# Fitting a nanobody to the β-sheet of a DUF4783 protein

The surface covered by this nanobody was a stretch of β-sheet on a DUF4783 domain-containing protein from Chitinophagaceae. Its strands displayed aromatic and small hydrophobic side chains alongside arginines and glutamates.

Target sequence: MKIRHIILPLALIFTLASFRYTYTIDEVVSAIKVGDASRMSKYFDNMVDITLKDRSYSYSRSQAEMILRDFFSNSGVKNFKVVHRGNSNESEYCVGSLATGSGEYRTTIFMRVRGDKKFLQELRFETSGN

Starting nanobody: QVQLQESGGGLVMTGGSLRLSCAVSGRTSSIEAVAWFRQAPGKEREFVSGMILKYDVTYSADSVKDRFTISRDKTKNTVYLQMNSLKPEDTAVYYCAAVEDVSLLGEPKKDDYGYWGQGTQVTVSS

The two are predicted to dock like this:
Amino acid sequence: MKIRHIILPLALIFTLASFRYTYTIDEVVSAIKVGDASRMSKYFDNMVDITLKDRSYSYSRSQAEMILRDFFSNSGVKNFKVVHRGNSNESEYCVGSLATGSGEYRTTIFMRVRGDKKFLQELRFETSGN
Amino acid sequence: QVQLQESGGGLVMTGGSLRLSCAVSGRTSSIEAVAWFRQAPGKEREFVSGMILKYDVTYSADSVKDRFTISRDKTKNTVYLQMNSLKPEDTAVYYCAAVEDVSLLGEPKKDDYGYWGQGTQVTVSS
Repeated sequence: MKIRHIILPLALIFTLASFRYTYTIDEVVSAIKVGDASRMSKYFDNMVDITLKDRSYSYSRSQAEMILRDFFSNSGVKNFKVVHRGNSNESEYCVGSLATGSGEYRTTIFMRVRGDKKFLQELRFETSGN
Repeated sequence: QVQLQESGGGLVMTGGSLRLSCAVSGRTSSIEAVAWFRQAPGKEREFVSGMILKYDVTYSADSVKDRFTISRDKTKNTVYLQMNSLKPEDTAVYYCAAVEDVSLLGEPKKDDYGYWGQGTQVTVSS
């Protein structure tokens, strides 16, 4: 019986997985960096609240993907830099800076737990004014 | 327009616990986040722990994240800081602060917060 040798490798894998705990918001951040609305849409809740500059609406998944695709394309996404982030057992958030050809947007991302998955519920893209 | 009132400070032995309260009153619907800061003698005011109210998302400074827990009671408009395993280094005046727009937070700095309480003293004796 070689259970002890199997346990040692499994414990190492489990430990590495614990050190590499990945919040779902990291996947959304990765997609924003390249302006990939389709990848972001995998994480949408049934309805997503989107603020673009000074207007806020609640969109279905497909509407939200279309709105973001048009926004990313028209603005010309260059990069996204995380400025601050936080989490709880039931939520994640991130504040970052979206650099585009049309300017910089202070970007806020909120995700909530539904069941055993985290879903994107709110996005804000606001001009970096003072 | 928004008022913050801290309470619950005092003298406690090393290893002990305290629970601070921050009562938030006035135009509370405009507040997006509440945080605790502290200032020890001869030091700058530093961020301790904060909460984004809409989603109950919390974050804490690394030095306290395994000992301090921020929470709130929505019905009383009160934010709490539970401080466990207290050390002499935790001795400080503790301040409650609030901000109206969470998108303004870069790293949590005192300048991001527009509303402040008067502070409550916490003293941890050996």

Residues are numbered sequentially along each chain, not by an antibody scheme. Every structure and every effect on binding described here was computed, not measured.

At the start, the nanobody's CDR2 loop lay across target Tyr93 and Phe110, CDR3 reached target Arg106, and Glu32 of CDR1 formed a salt bridge with target Arg124. Each mutant was made from, and compared with, the best design so far, called the parent sequence.

## Y55F

Replacing binder Tyr55 in CDR2 with phenylalanine reduced predicted binding. The tyrosine had rested against target Phe110 and Arg112, with a hydrogen bond to Glu122 and a backbone hydrogen bond to Ser91. The mutant could not be placed reliably on the target. Phenylalanine keeps the ring but lacks the hydroxyl, which suggests that the polar tip mattered.

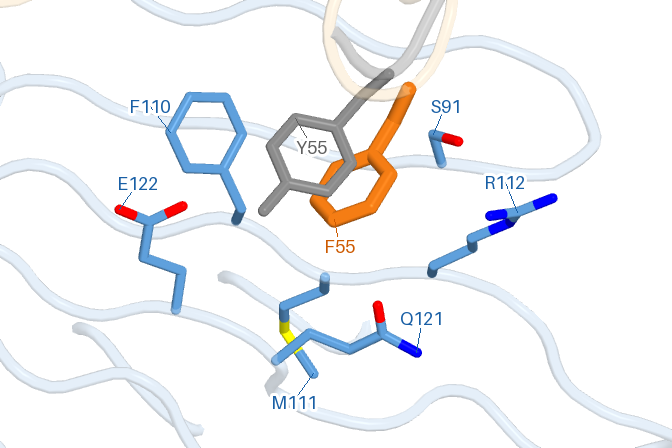
Y55F near target Ser91, Phe110, Arg112 and Glu122, with the old side chain in gray, the new one in orange and target residues in blue. Dashes in these pictures mark polar contacts in a single prediction; the text follows the consensus of the predictions, so the two can differ.

## I52A and Y59N

The CDR2 double mutant I52A and Y59N ranked worse. Binder Ile52 had covered target Tyr93 and Phe110, while binder Tyr59 met His84 and Tyr93. No dependable binding mode emerged for the mutant. Both replacements removed nonpolar surface that faced target rings, so either could have been responsible.

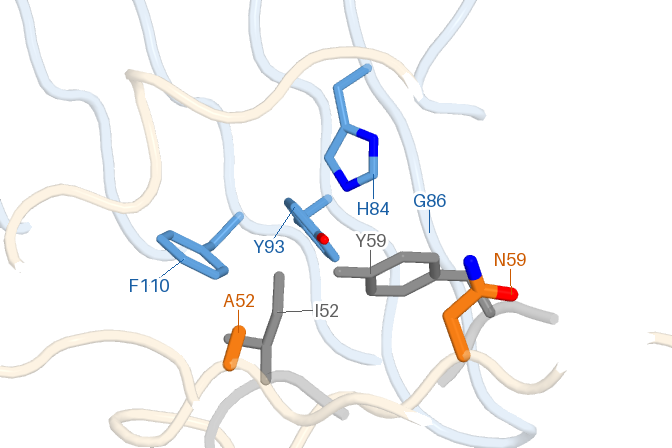
I52A and Y59N beside target His84, Gly86, Tyr93 and Phe110.

## V57A and V102Y

Together, V57A in CDR2 and V102Y in CDR3 improved predicted binding. At binder position 57, alanine kept valine's contacts with target Asn87 and Tyr93 but gave up Gly86 and Ser91. Binder Val102 had only grazed the target, whereas tyrosine lay against Thr108, Glu122 and Arg124 and hydrogen-bonded to Glu122. Next door, binder Asp101 gained salt bridges with target Arg106 and Arg124, although binder Ile52 left Phe110.

Tyrosine's longer reach offers a plausible explanation, but neither replacement was tested alone. Both entered the parent sequence.

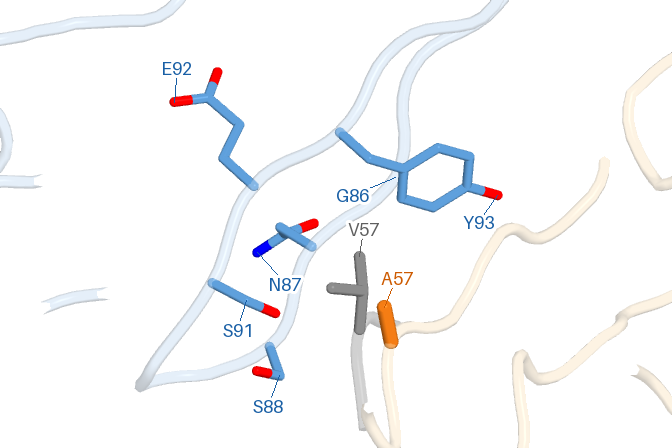
V57A with target Gly86, Asn87, Ser91 and Tyr93.

## Y59F and Y102H

Combining Y59F with Y102H was expected to reduce affinity greatly. Binder Tyr59 had leaned on target His84, and binder Tyr102 had spanned Thr108, Glu122 and Arg124. The mutant's position on the target was uncertain. The shorter histidine may have failed to reach Glu122, but the missing hydroxyl at position 59 could also have contributed.

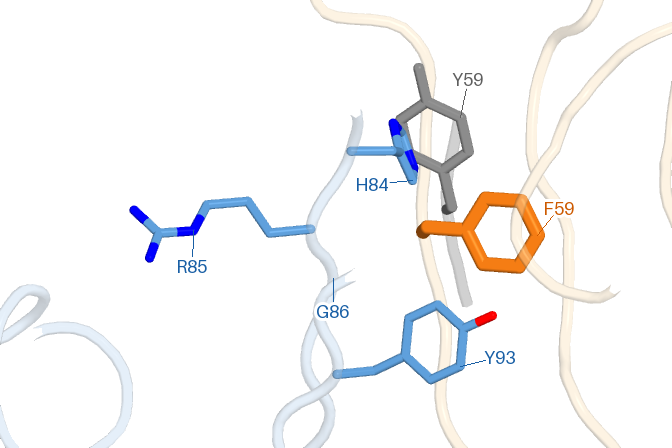
Y59F next to target His84, Arg85, Gly86 and Tyr93.

## Y55F with Ala57 and Tyr102 present

Repeated in the updated parent sequence, Y55F ranked far worse. Binder Tyr55 had still contacted target Phe110 and donated a hydrogen bond to Glu122, and the mutant again gave no trustworthy complex. The hydroxyl thus appeared important in both backgrounds.

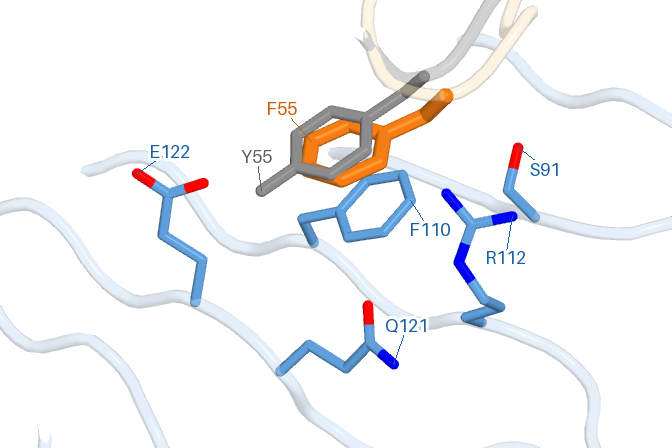
Y55F among target Ser91, Phe110, Arg112 and Glu122.

## A57I

Predicted binding fell sharply with A57I. Binder Ala57 had fitted against target Asn87 and Tyr93, and no reliable arrangement was found with isoleucine. A bulky, β-branched side chain may have been too large for the gap between CDR2 and the sheet.

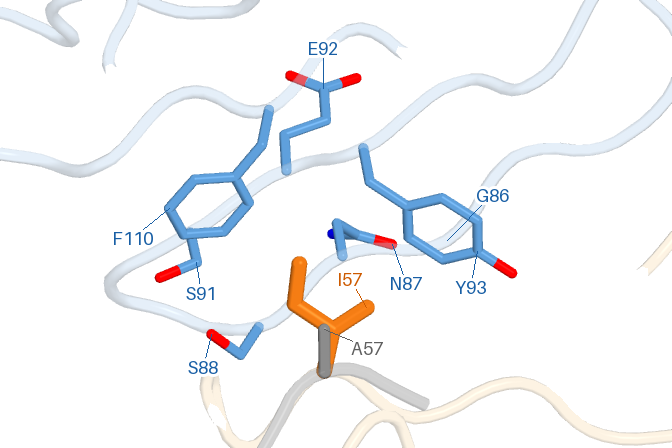
A57I facing target Asn87, Ser91, Tyr93 and Phe110.

## S103A

The CDR3 replacement S103A was expected to enhance affinity greatly. Binder Ser103 had hydrogen-bonded to target Arg106 and Glu126, whereas alanine settled against Val95. Contacts in CDR2 changed too: binder Ile52 and Ala57 met target Phe110 and binder Tyr59 reached Gly86, while Ala57 left Asn87 and Tyr93 and binder Thr58 lost its backbone bond to Asn87.

Exposed hydrogen bonds compete with water, so a small hydrophobic contact may have been worth more here. Ala103 was carried forward.

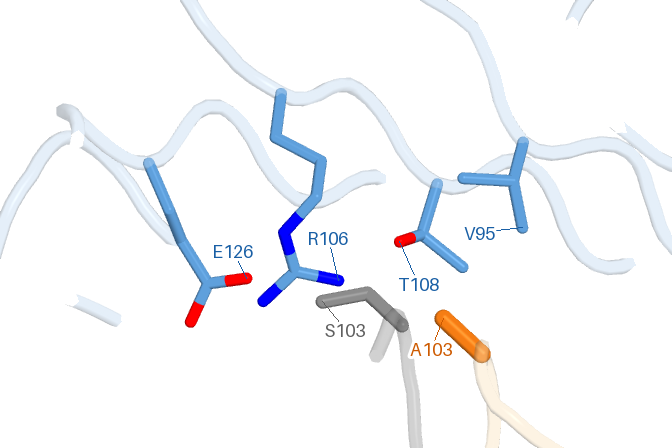
S103A with target Val95, Arg106, Thr108 and Glu126.

## I52V and D101W

The mutant carrying I52V and D101W ranked far worse. Binder Ile52 had touched target Phe110, and binder Asp101 had paired with Arg106 and Arg124, despite lying near the like-charged Glu126. The mutant had no well-defined placement. Tryptophan put a large neutral ring where a carboxylate had served, but its effect could not be separated from that of shortening residue 52.

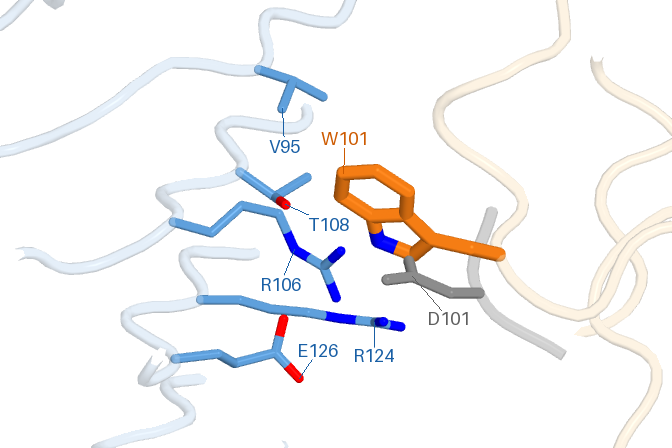
D101W near target Arg106, Thr108, Arg124 and Glu126.

## K54M

K54M, in CDR2, strongly reduced predicted binding. Binder Lys54 had formed a salt bridge with target Glu122 while sitting close to the positive Arg124. The mutant's contacts could not be assigned with confidence. Methionine is similarly long but uncharged, so the lysine's attraction to Glu122 probably outweighed its repulsion from Arg124.

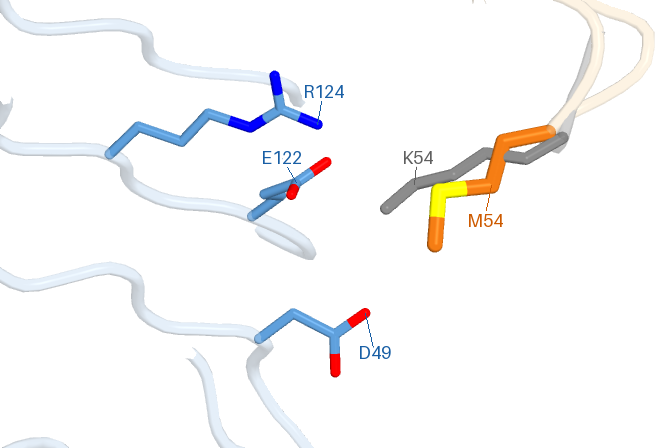
K54M, laid onto the parent's pose, with target Asp49, Glu122 and Arg124.

## I52V

On its own, I52V ranked far worse than the parent sequence. Binder Ile52 had rested on target Phe110, and the valine mutant yielded no convincing complex. In this background, losing a single methylene may have left the side chain too short to support that arrangement.

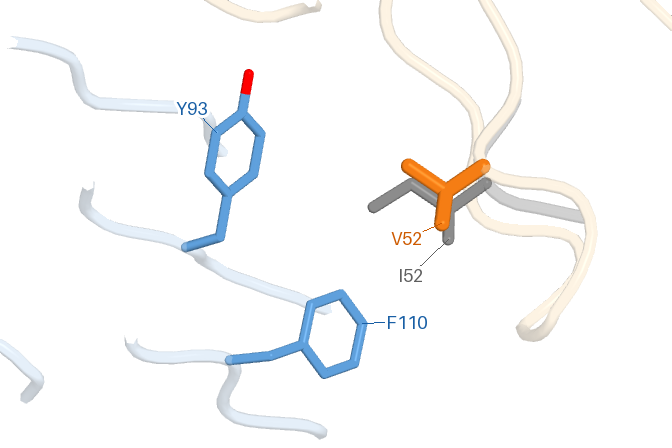
I52V beside target Tyr93 and Phe110.

## A103L

A large loss of affinity was predicted for A103L. Binder Ala103 had sat against target Val95, but the leucine mutant could not be positioned reliably. Since both side chains are nonpolar, the likely difficulty was size, with room for a methyl group and little more.

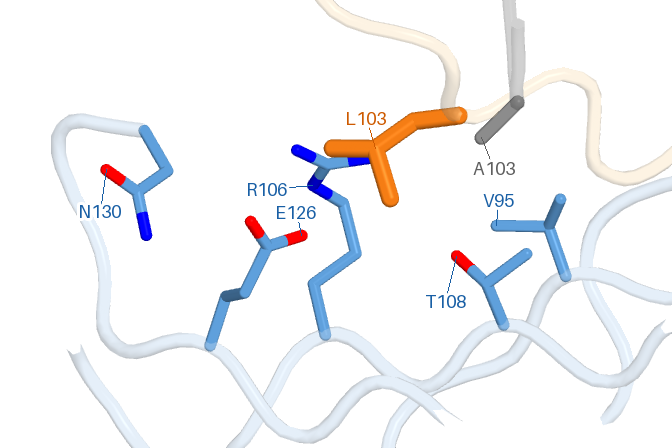
A103L, laid onto the parent's pose, with target Val95, Arg106, Thr108 and Glu126.

## T58V and E100P

With T58V in CDR2 and E100P in CDR3, predicted binding was essentially unchanged. Binder residue 58 only brushed target Ser88, whether threonine or valine, and neither glutamate nor proline at binder position 100 made a lasting contact. The result was consistent with these peripheral locations, and the parent sequence stayed as it was.

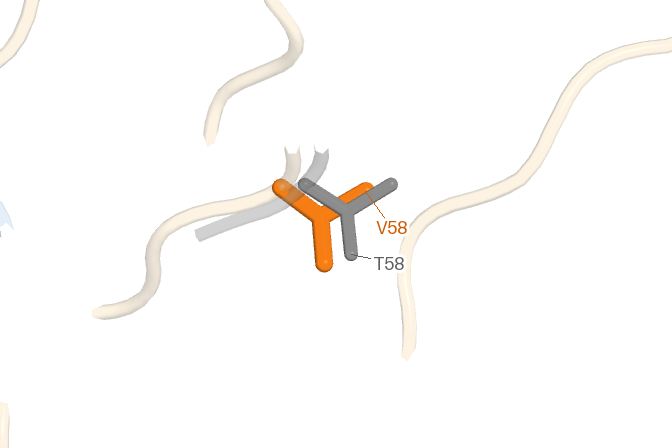
T58V, with no target residue close enough to be drawn.

## Y55L and Y102F

Introducing Y55L and Y102F together greatly reduced predicted binding. Both binder tyrosines had hydrogen-bonded to target Glu122, which neither new side chain could do. The nanobody shifted: Leu55 lay against target Ser91 and Phe110, with backbone hydrogen bonds to Ser88 and Ser91, and Phe102 lay over target Tyr93, Val95, Thr108 and Phe110. Binder Ile52 and Ala57 lost touch with Phe110. The new nonpolar contacts apparently did not make up for the losses, though the share due to each replacement was unresolved.

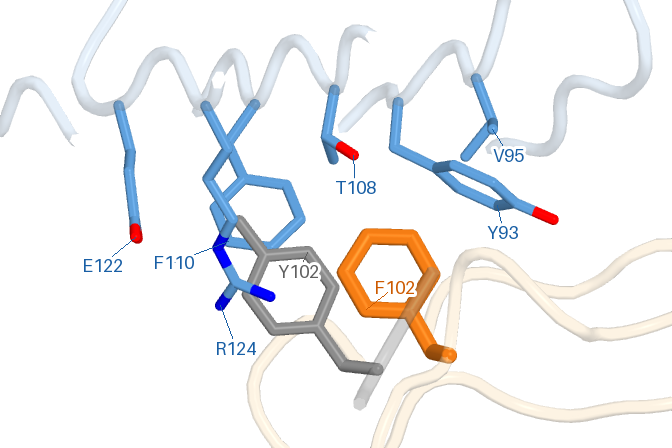
Y102F among target Tyr93, Val95, Thr108, Phe110, Glu122 and Arg124.

## Y59T

The Y59T mutant ranked far worse. In this parent sequence, binder Tyr59 stretched along target Gly86, Asn87, Ser88, Ser91 and Tyr93 and hydrogen-bonded to Ser91. No binding mode stood out for the mutant. Threonine retains a hydroxyl, but was probably too short to cover the same surface.

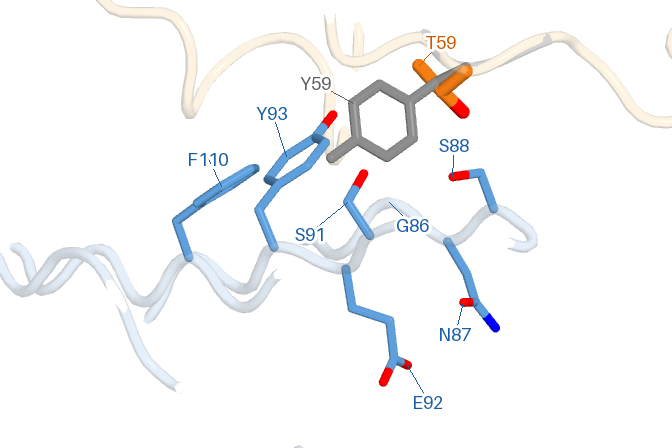
Y59T, laid onto the parent's pose, with target Gly86, Asn87, Ser88, Ser91 and Tyr93.

## I52V and E100P

Pairing I52V with E100P greatly improved predicted binding. The nanobody shifted, and binder Val52 rested on target Tyr93, where isoleucine had contacted Phe110. Binder Lys54 now lay against Phe110 and clear of the like-charged Arg124, while binder Ala57 left Phe110. Binder Tyr55 exchanged its hydrogen bond to target Glu122 for one to Arg112 and gained a backbone bond to Ser88. Pro100 made no persistent contact.

In the same parent sequence, I52V alone had ranked far worse, and E100P had been neutral alongside T58V, so the gain appeared to depend on the combination. Proline restricts the backbone and may have shaped CDR3 to suit the new orientation, but the contacts do not establish this. Both replacements were retained.

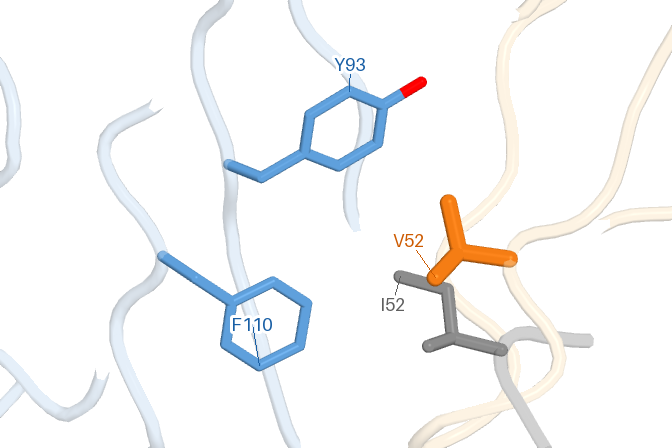
I52V with target Tyr93 and Phe110.

## V52N

V52N was expected to reduce affinity substantially. Binder Val52 had lain on target Tyr93, whereas asparagine only skimmed Phe110. Binder Lys54 left Phe110 and returned toward Arg124, and binder Tyr55 traded its bonds to Ser88 and Arg112 for the earlier one to Glu122. A polar amide was probably a poor partner for this aromatic patch.

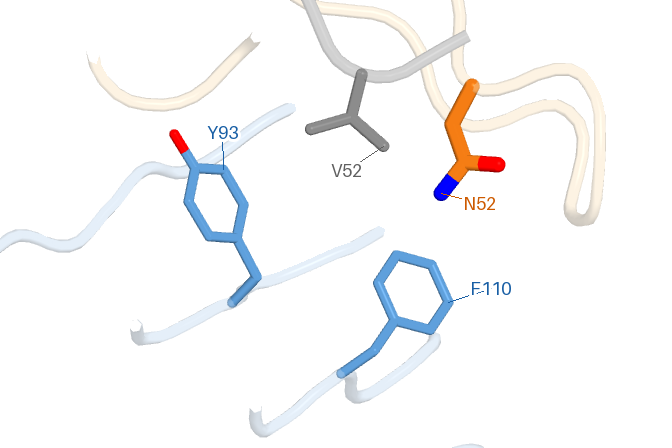
V52N facing target Tyr93 and Phe110.

## D101S

Predicted binding was much reduced by D101S. Binder Asp101 had formed a salt bridge with target Arg124, which serine scarcely reached. The nanobody moved, separating its Val52 from target Tyr93 and its Lys54 from Phe110. Lys54 gained a salt bridge with target Asp49 but again approached Arg124. The charge at position 101 therefore seemed to help orient the whole binder, despite the nearby target Glu126.

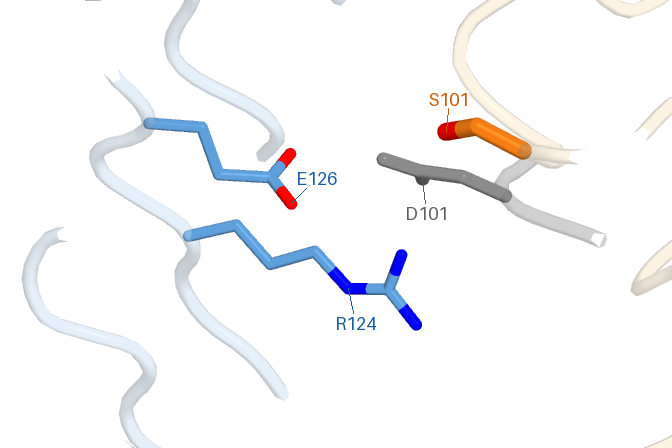
D101S beside target Arg124 and Glu126.

## Y59L

With Y59L, the design ranked far worse. Binder Tyr59 had lain against target His84, while leucine made only glancing contact with Arg85 and Tyr93. Binder Lys54 again lost Phe110, and binder Tyr55 switched from Ser88 and Arg112 back to Glu122. Hydrophobicity alone seemed insufficient at a position suited to tyrosine's long, flat side chain.

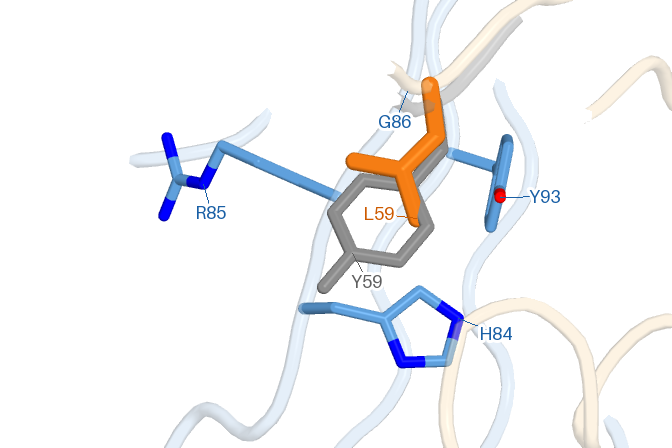
Y59L near target His84, Arg85, Gly86 and Tyr93.

## The resulting design

The best design carried I52V, V57A, E100P, V102Y and S103A. It ranked far better than the starting nanobody, and its interface was predicted with confidence.

Final sequence: QVQLQESGGGLVMTGGSLRLSCAVSGRTSSIEAVAWFRQAPGKEREFVSGMVLKYDATYSADSVKDRFTISRDKTKNTVYLQMNSLKPEDTAVYYCAAVPDYALLGEPKKDDYGYWGQGTQVTVSS

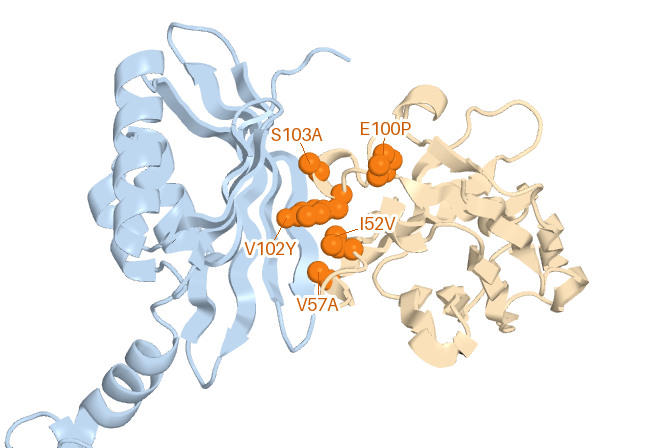
The whole final complex, with the target in pale blue, the binder in pale orange and side chains that differ from the start as orange spheres.

## What this target wants from a binder

The predictions favored compact nonpolar side chains against the sheet: binder Val52 on target Tyr93, binder Ala57 beside Asn87 and Tyr93, and alanine at binder position 103. Valine at 52 was favored only in company with Pro100, a residue outside the interface.

Around these, the predictions favored binder tyrosines: Tyr55 on target Phe110 and Arg112, Tyr59 on His84, and Tyr102 across Thr108, Phe110, Glu122 and Arg124. They also favored complementary charges, with binder Lys54 paired to target Glu122 and binder Asp101 to Arg124. Binder Glu32 on Arg124 and binder Leu104 on Arg106 added contacts but were never varied.

The predictions argued against bulk at binder positions 57 and 103, a polar amide at 52, removal of the hydroxyl at 55, loss of the ring at 59, and neutralization of 54 or 101.